# A nanobody against an AcrR family regulator

The target was an AcrR family transcriptional regulator from Frigoribacterium faeni, possibly just one domain of it. The site was largely helical, with a hydrophobic patch bordered by charged residues.

Target sequence: MARWRSDTRERLQAAALHLYLSRGYDETTAADIAEAAEVTERTFFRHFADKREVLFDGREFLTTAFVDRVASAPSDAEPLAIIASALDGAAAFFAPERREWSRSRQRIIDANPALQERELLKLAGLAVEIAEALRTRGVEEPAATLSAQSCLTVFGVAFAAWVADGETRPFGDIARATLHELTRVTAGPDAR

Starting nanobody: QVQLVESGGGSVQAGGSLRLSCVASGDVILIHAMGWFRQAPGKEREGVAALDRYFGKTYYADSVKGRFTVSLDNAKNTVYLQMNSLKPEDTALYYCAAKDLPRTKPLDPKNFDYWGQGTQVTVSA

Co-folded model of the target and the binder:
């Protein structure tokens, strides 16, 4: 029973991706997706509220991964170390077998302004959650907000590289390299 | 729109190993799954192994489970079939295949849209 429902959800996701890439997002209905996955439209709505939500499934778990790492960081950790830990937590969502899904999803989002807006809104909400977790740890403003925004900036740049054509490095490696580059770009005047 | 080219077939004695390769080209971003099928003389084409590109699920015919391994190199758009502990009954023309849509029967040849020309595998007793 549970394994059957998991397989159906994945078939619906794969069918949606294929139809969005081949026919177009606006031209694809929930009924079309259900038919392609060999299930009923009622079954589709049991798994997803609408055709858009297929592309945003599981985003709550990503938020939790960031926030839990911020909350569990050592009490004396500097914000940079907390951000590094949060990015490591997020890397679990971006295993190598998920890269092809992410590439296809990103192509669809990039082609549809309304989906881009939804993606950006969800990322902004994530930044608010991270900043709140940092404040709860006692990080003062504006450092809490700056740290949260920096985390999302690193995440965004790393994700874009991770889904680029020909890229094979694990997400975590790219994220760590990107965070390092941020520190180089933002390095203050030489304090020698 | 998708072209599939197999290689790696040949002759081997029972108990031996072979590795088949299949390179996909064309509209590869639309491919949901790739797999291997075989057809012995006088028999119908049957599914051997398949791999889902998005979720990493693998499927095997009962007759090859534990002996054959399907894998995918996404950077090269290449699917592999590692065949170990080969038996004379594994002798067949092996085809690479790919499909666009997620069907409920992952090894049913009717669900695959693109096919290679095949590569011969011969296992002598």
């Amino acid at each position: 029973m549970a394994r059957w429902r998991s397989d159906t959800r994945e078939r619906l996701q794969a069918a949606a991706l294929h139809l969005y890439l081949s026919r177009g997002y606006d031209e694809t209905t929930a009924a079309d997706i259900a038919e392609a996955a060999e299930v009923t439209e009622r079954t589709f709505f049991r798994h997803f509220a609408d055709k858009r939500e297929v592309l945003f499934d599981g985003r709550e778990f990503l938020t939790t991964a960031f926030v839990d790492r911020v909350a569990s960081a050592p009490s004396d950790a500097e914000p940079l170390a907390i951000i590094a830990s949060a990015l490591d937590g997020a890397a679990a969502f971006f295993a190598p077998e998920r890269r092809e899904w992410s590439r296809s999803r990103q192509r669809i989002i990039d082609a549809n302004p309304a989906l881009q807006e939804r993606e950006l809104l969800k990322l902004a909400g994530l930044a608010v959650e991270i900043a709140e977790a940092l404040r709860t740890r006692g990080v003062e403003e504006p450092a809490a907000t700056l740290s949260a925004q920096s985390c999302l900036t690193v995440f965004g740049v790393a994700f874009a590289a991770w889904v680029a054509d020909g890229e094979t490095r694990p997400f975590g490696d790219i994220a760590r390299a990107t965070l390092h580059e941020l520190t180089r770009v933002t390095a203050g005047p030489d304090a020698r | 729109q998708v072209q599939l080219v197999e290689s790696g077939g040949g002759s081997v004695q029972a108990g031996g190993s072979l590795r088949l390769s299949c390179v996909a080209s064309g509209d590869v971003i639309l491919i949901h799954a790739m797999g291997w099928f075989r057809q012995a003389p006088g028999k119908e084409r049957e599914g051997v192994a398949a791999l889902d590109r998005y979720f990493g699920k693998t499927y095997y015919a009962d007759s090859v489970k534990g002996r054959f391994t399907v894998s995918l190199d996404n950077a090269k758009n290449t699917v592999y079939l590692q065949m170990n502990s080969l038996k004379p009954e594994d002798t067949a023309l092996y085809y690479c295949a790919a499909k666009d849509l997620p069907r409920t029967k992952p090894l049913d040849p009717k669900n695959f849209d693109y096919w290679g020309q095949g590569t011969q595998v011969t296992v002598s007793a």

Numbering is sequential along each chain, with no antibody scheme. All structures were computer models, and effects on binding were predicted from those interfaces rather than measured. Each mutant was built from, and compared with, the best design so far, the incumbent.

## CDR2 and the helical patch

The first mutant combined L30N, R53K and Y54V. The binder's L30 had rested on target L21 and S22, and R53 had formed a salt bridge with target E100. Y54 had lain against target A14, L17, E100, W101 and S104, hydrogen-bonding to the last. The mutant's predicted affinity decreased sharply. No reliable pose emerged, perhaps partly because valine has neither tyrosine's reach nor its hydroxyl.

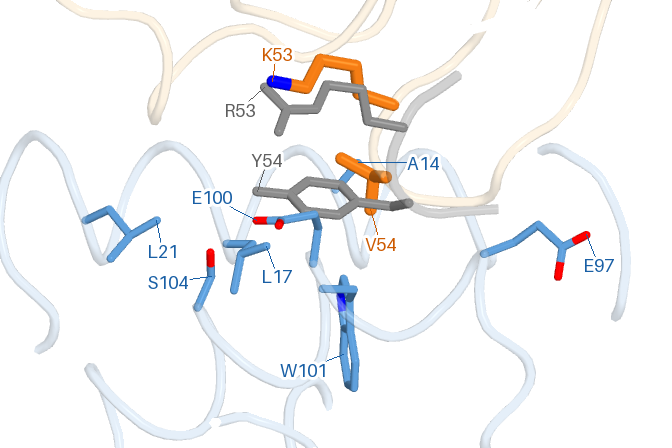
Y54V and R53K near target L17, E100, W101 and S104, with old side chains gray, new ones orange and target residues blue. In every panel, a dashed line is a polar contact in that particular model; some don't hold up in repeat predictions, and the text doesn't count them.

Y54G removed the same ring, while L101N replaced a CDR3 leucine that had touched target H18 and A36. The takeaway was that modelled binding deteriorated badly. The nanobody could not be placed with confidence, plausibly because both substitutions gave up hydrophobic surface.

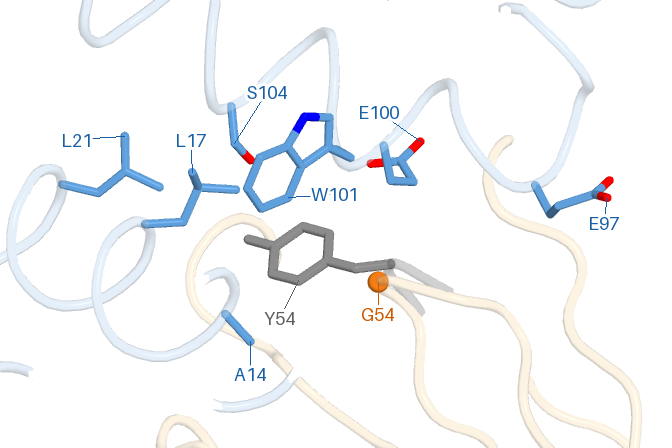
Y54G, laid onto the earlier pose, with target A14, L17, W101 and S104.

R53E and Y54D altered the salt bridge and the ring together, and D100Y replaced an aspartate lying against target H18. All told, this mutant was predicted to bind far more weakly. Its pose was uncertain, but two new carboxylates beside target E100 would probably be repelled.

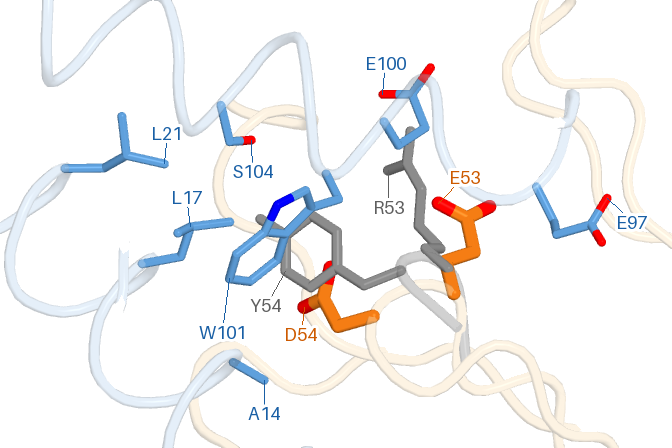
Y54D and R53E, laid onto the earlier pose, near target E97, E100 and W101.

## CDR3 and the E38 loop

G56A changed a glycine with no steady target contact, and T104K a threonine that had packed and hydrogen-bonded against target E38. Modeling suggested that the binder gained affinity, and this mutant became the incumbent. K104 kept the backbone hydrogen bond to E38, bonded to that residue's main chain and packed against target R11, despite their like charges. Lysine's length may have outweighed the repulsion, although A56, with no steady contact in this model, could have helped by stiffening CDR2.

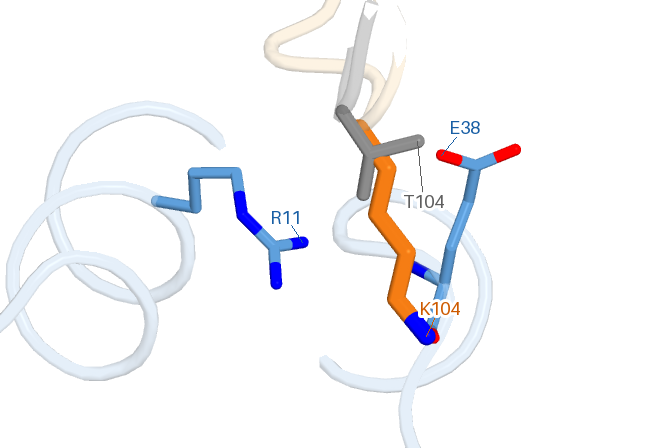
T104K beside target R11 and E38.

L101F enlarged the leucine on target H18 and A36, and K104R replaced the lysine lying against target R11 and E38. Predicted affinity fell steeply. There was no dependable pose to inspect, though either bulkier side chain might have crowded this edge of the site.

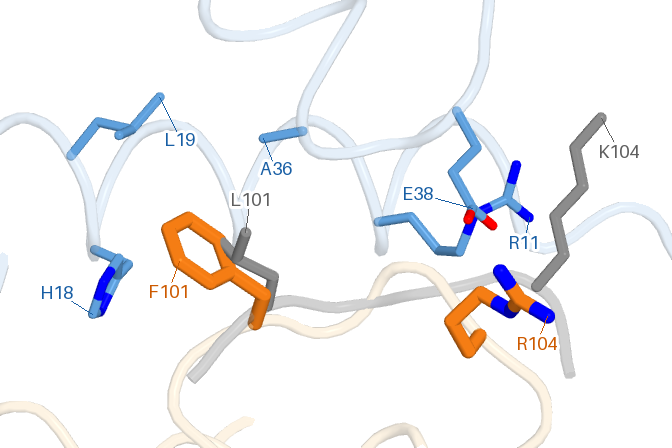
K104R and L101F with target R11, H18, A36 and E38.

K104R was next combined with R103K and P106M. The binder's R103 had packed on target E38, while P106 had no regular partner. The upshot was a large loss of computed binding. K103 still touched E38 and M106 stayed clear of the target, but R104 retained only its backbone bond to E38 while remaining against R11. The binder's L101 also lost target A36. Arginine may have kept the charge penalty without lysine's compensating fit.

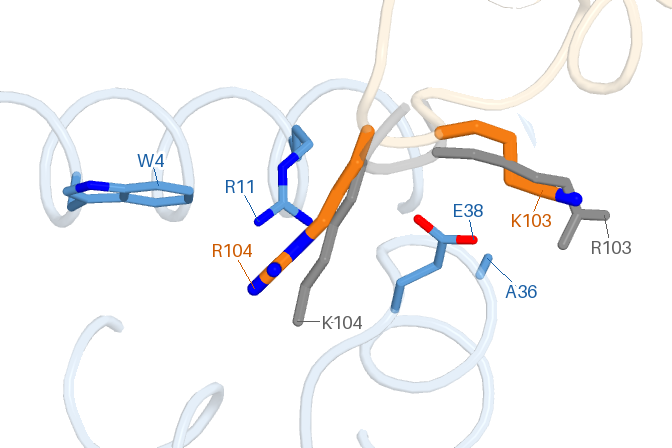
K104R and R103K near target R11, A36 and E38.

I29N, L101F and K104D replaced the binder residues touching target R107, the H18 and A36 pair, and the R11 and E38 pair, respectively. Overall, the mutant was expected to bind much more weakly. It gave no convincing pose. Aspartate might suit R11 but would also face acidic E38, and either of the other substitutions could have cost packing.

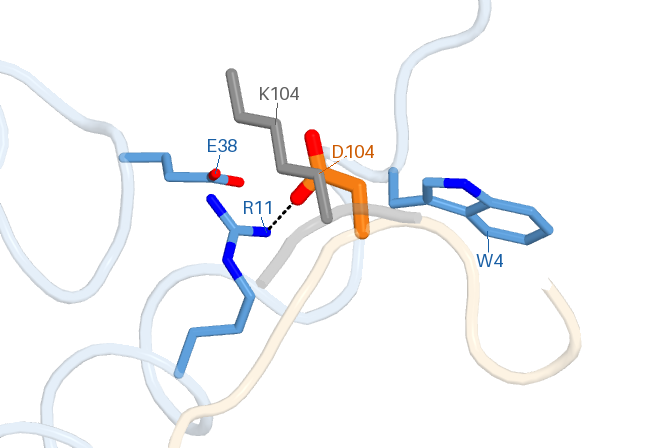
K104D with target W4, R11 and E38.

## Around target A14 and H18

H32F replaced a CDR1 histidine that only grazed target A14, and D100L the aspartate against target H18. The models indicated a gain in affinity, and both substitutions were carried forward. F32 now packed on A14, L100 stayed on H18, and the binder's L30 reached H18 too, although Y54 lost packing on target S104 and F55 on target Q13. A larger ring probably covered the small alanine better, but the two substitutions were not separated.

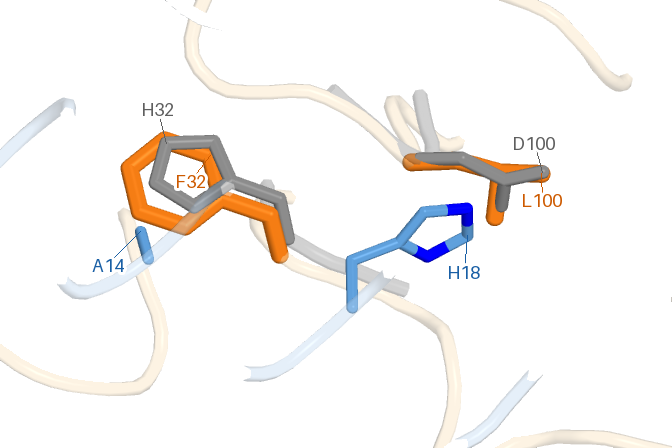
D100L and H32F against target A14 and H18.

A56S, K57Y and P102S came together. In the incumbent, A56 touched target E97, K57 formed salt bridges with target D7 and E10, and P102 sat against target R11, A14 and A15. Computed affinity dropped markedly. The modelled placement was unreliable, but losing both the charge pairing and proline's rigid, compact ring seemed a likely cause.

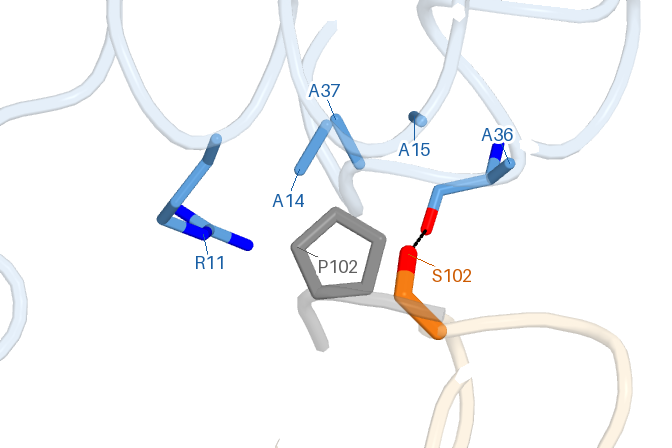
P102S with target R11, A14 and A15.

L30Q changed the leucine spanning target H18, L21 and S22, and L100Y the other leucine on H18. The result was much poorer predicted binding. Q30 kept only its backbone hydrogen bond to H18. Y100 packed on H18 and bonded to it through the backbone, and F55 regained target Q13, but L101 lost target A36. The missing hydrophobic cover over L21 may have mattered, as may tyrosine's bulk.

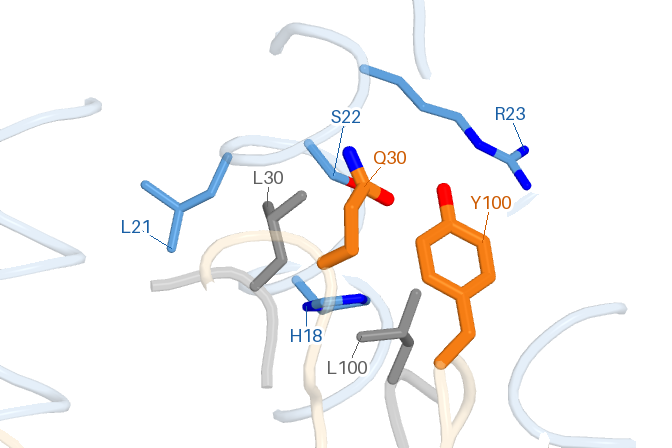
L30Q and L100Y near target H18, L21 and S22.

## CDR3 and its neighbours in CDR2

K99A, R103H and P106M all lay in CDR3, and of the old residues only R103 had a steady contact, packing on target E38. Taken together, they gave stronger predicted binding, and this mutant became the incumbent. H103 added a hydrogen bond to E38. Elsewhere, Y54 recovered its packing on target S104, L100 made a backbone bond to target H18, and L101 reached target A15. A99 and M106 had no steady contacts but may have helped reseat the loop, so histidine could not take sole credit.

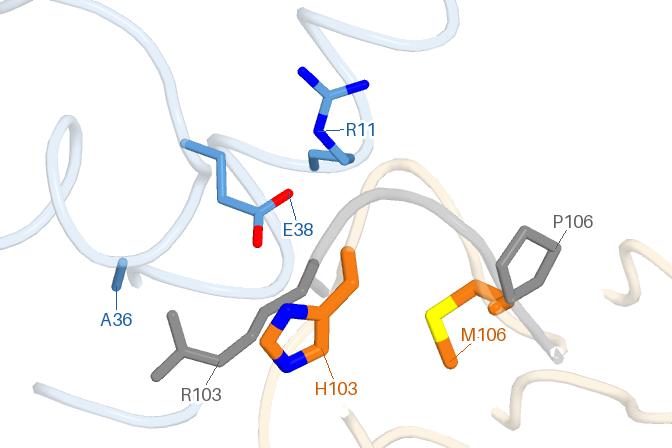
R103H and P106M with target R11, A36 and E38.

Y54T shortened the tyrosine in the patch around target L17 and W101, while A56V enlarged the alanine on target E97. Modeling suggested a severe loss of affinity. V56 still met E97, but T54 touched only W101, and L101 lost target A15. Threonine was apparently too short to span the patch or bond to target S104.

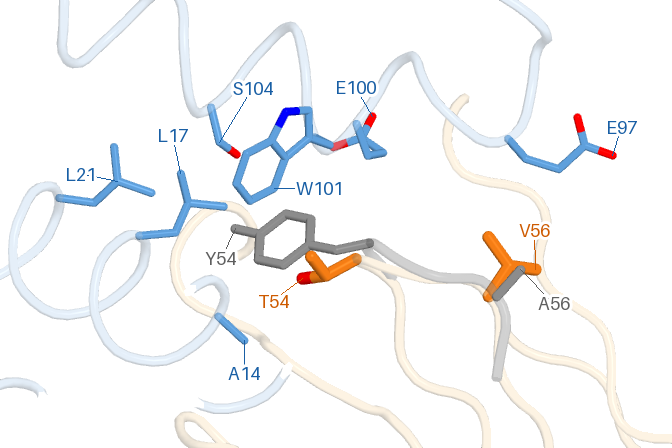
Y54T and A56V near target L17, E97, W101 and S104.

L100Y and P102W put large aromatics in place of the leucine on target H18 and the proline against target R11, A14 and A15. The mutant's expected affinity decreased greatly. No trustworthy pose was found, and I suspect there was too little room for tryptophan where proline had lain against the helix.

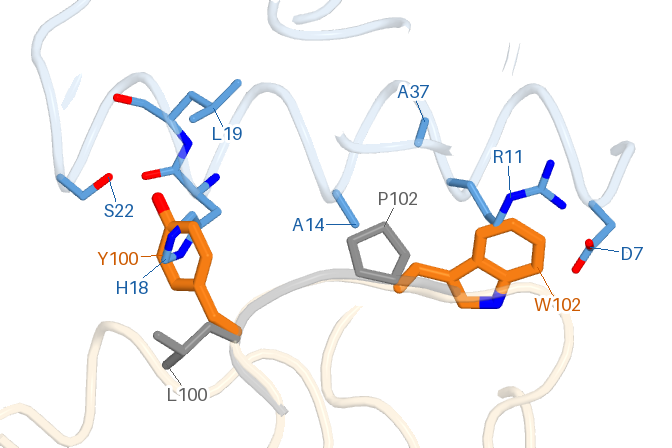
P102W and L100Y, laid onto the earlier pose, with target R11, A14 and H18.

## The aromatic residues near target A14

F32Y added a hydroxyl to the ring on target A14, and L100D restored aspartate in place of the leucine on target H18. Here predicted binding held about steady, and the incumbent stayed. Both positions kept their contacts, including the backbone bond to H18, though Y54 lost packing on target S104. This suggested that position 100 need not be hydrophobic, and that the ring at 32 may have mattered more in the earlier H32F and D100L mutant.

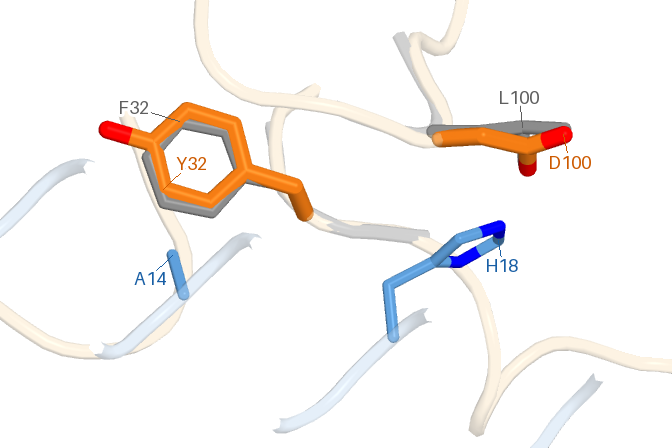
L100D and F32Y beside target A14 and H18.

F55W enlarged the ring on target E10 and W101, and P102H replaced the proline against target R11, A14 and A15. On balance, the mutant was predicted to bind far less tightly. W55 additionally reached target R5, Q13 and A14, but H102 left both alanines and touched only E10 and R11. Y54 lost A14 and its hydrogen bond to target S104, and L30 lost its backbone bond to target H18. The larger rings seemed to have displaced their neighbours.

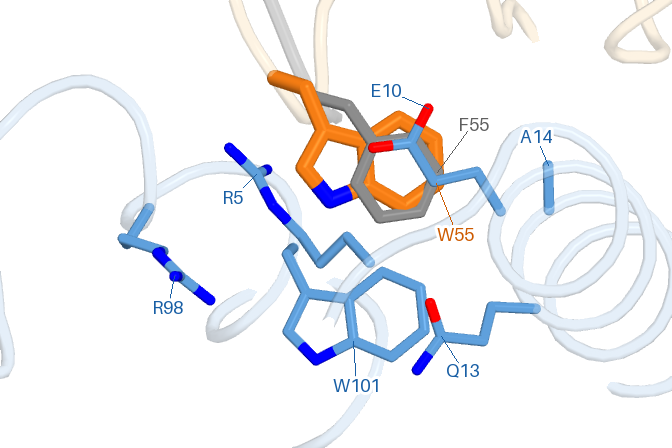
F55W with target R5, E10, Q13, A14 and W101.

## The interface as a whole

The best design carried H32F, G56A, K99A, D100L, R103H, T104K and P106M. Its interface was confidently modelled, and its predicted binding was far better than the starting nanobody's.

Final nanobody: QVQLVESGGGSVQAGGSLRLSCVASGDVILIFAMGWFRQAPGKEREGVAALDRYFAKTYYADSVKGRFTVSLDNAKNTVYLQMNSLKPEDTALYYCAAALLPHKKMLDPKNFDYWGQGTQVTVSA

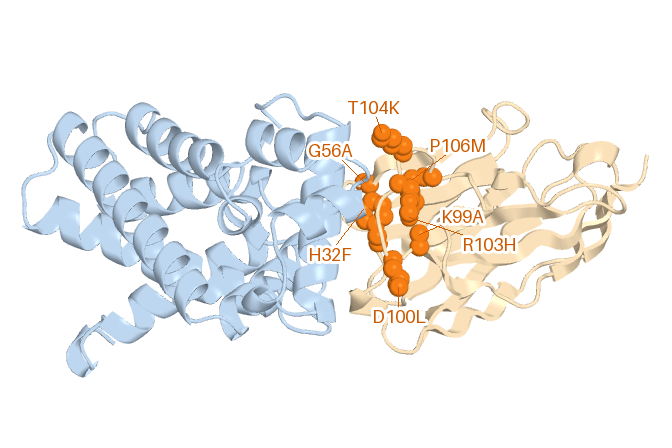
The final complex, with the target pale blue, the binder pale orange and side chains that differ from the start as orange spheres.

Since substitutions always came in groups, the preferences at single positions remain inferences. The predictions favored a tyrosine at binder position 54, spanning target A14, L17 and W101 and bonding to S104, and a proline at 102 against target A14 and A15. Every mutant that replaced either fared much worse. Around them, the better models kept hydrophobic I29, L30 and L101 over target L21, H18 and A36, F55 on target W101, and phenylalanine or tyrosine at 32 on target A14.

At the edges, the predictions favored the binder's R53 opposite target E100, K57 opposite target D7 and E10, and H103 and K104 hydrogen-bonding to the target's E38 loop. Leucine and aspartate both appeared acceptable at binder position 100. They argued against small residues at 54, acids facing target E100, polar replacements for the packing leucines at 30 and 101, arginine or aspartate at 104, and bulky rings at 100 to 102.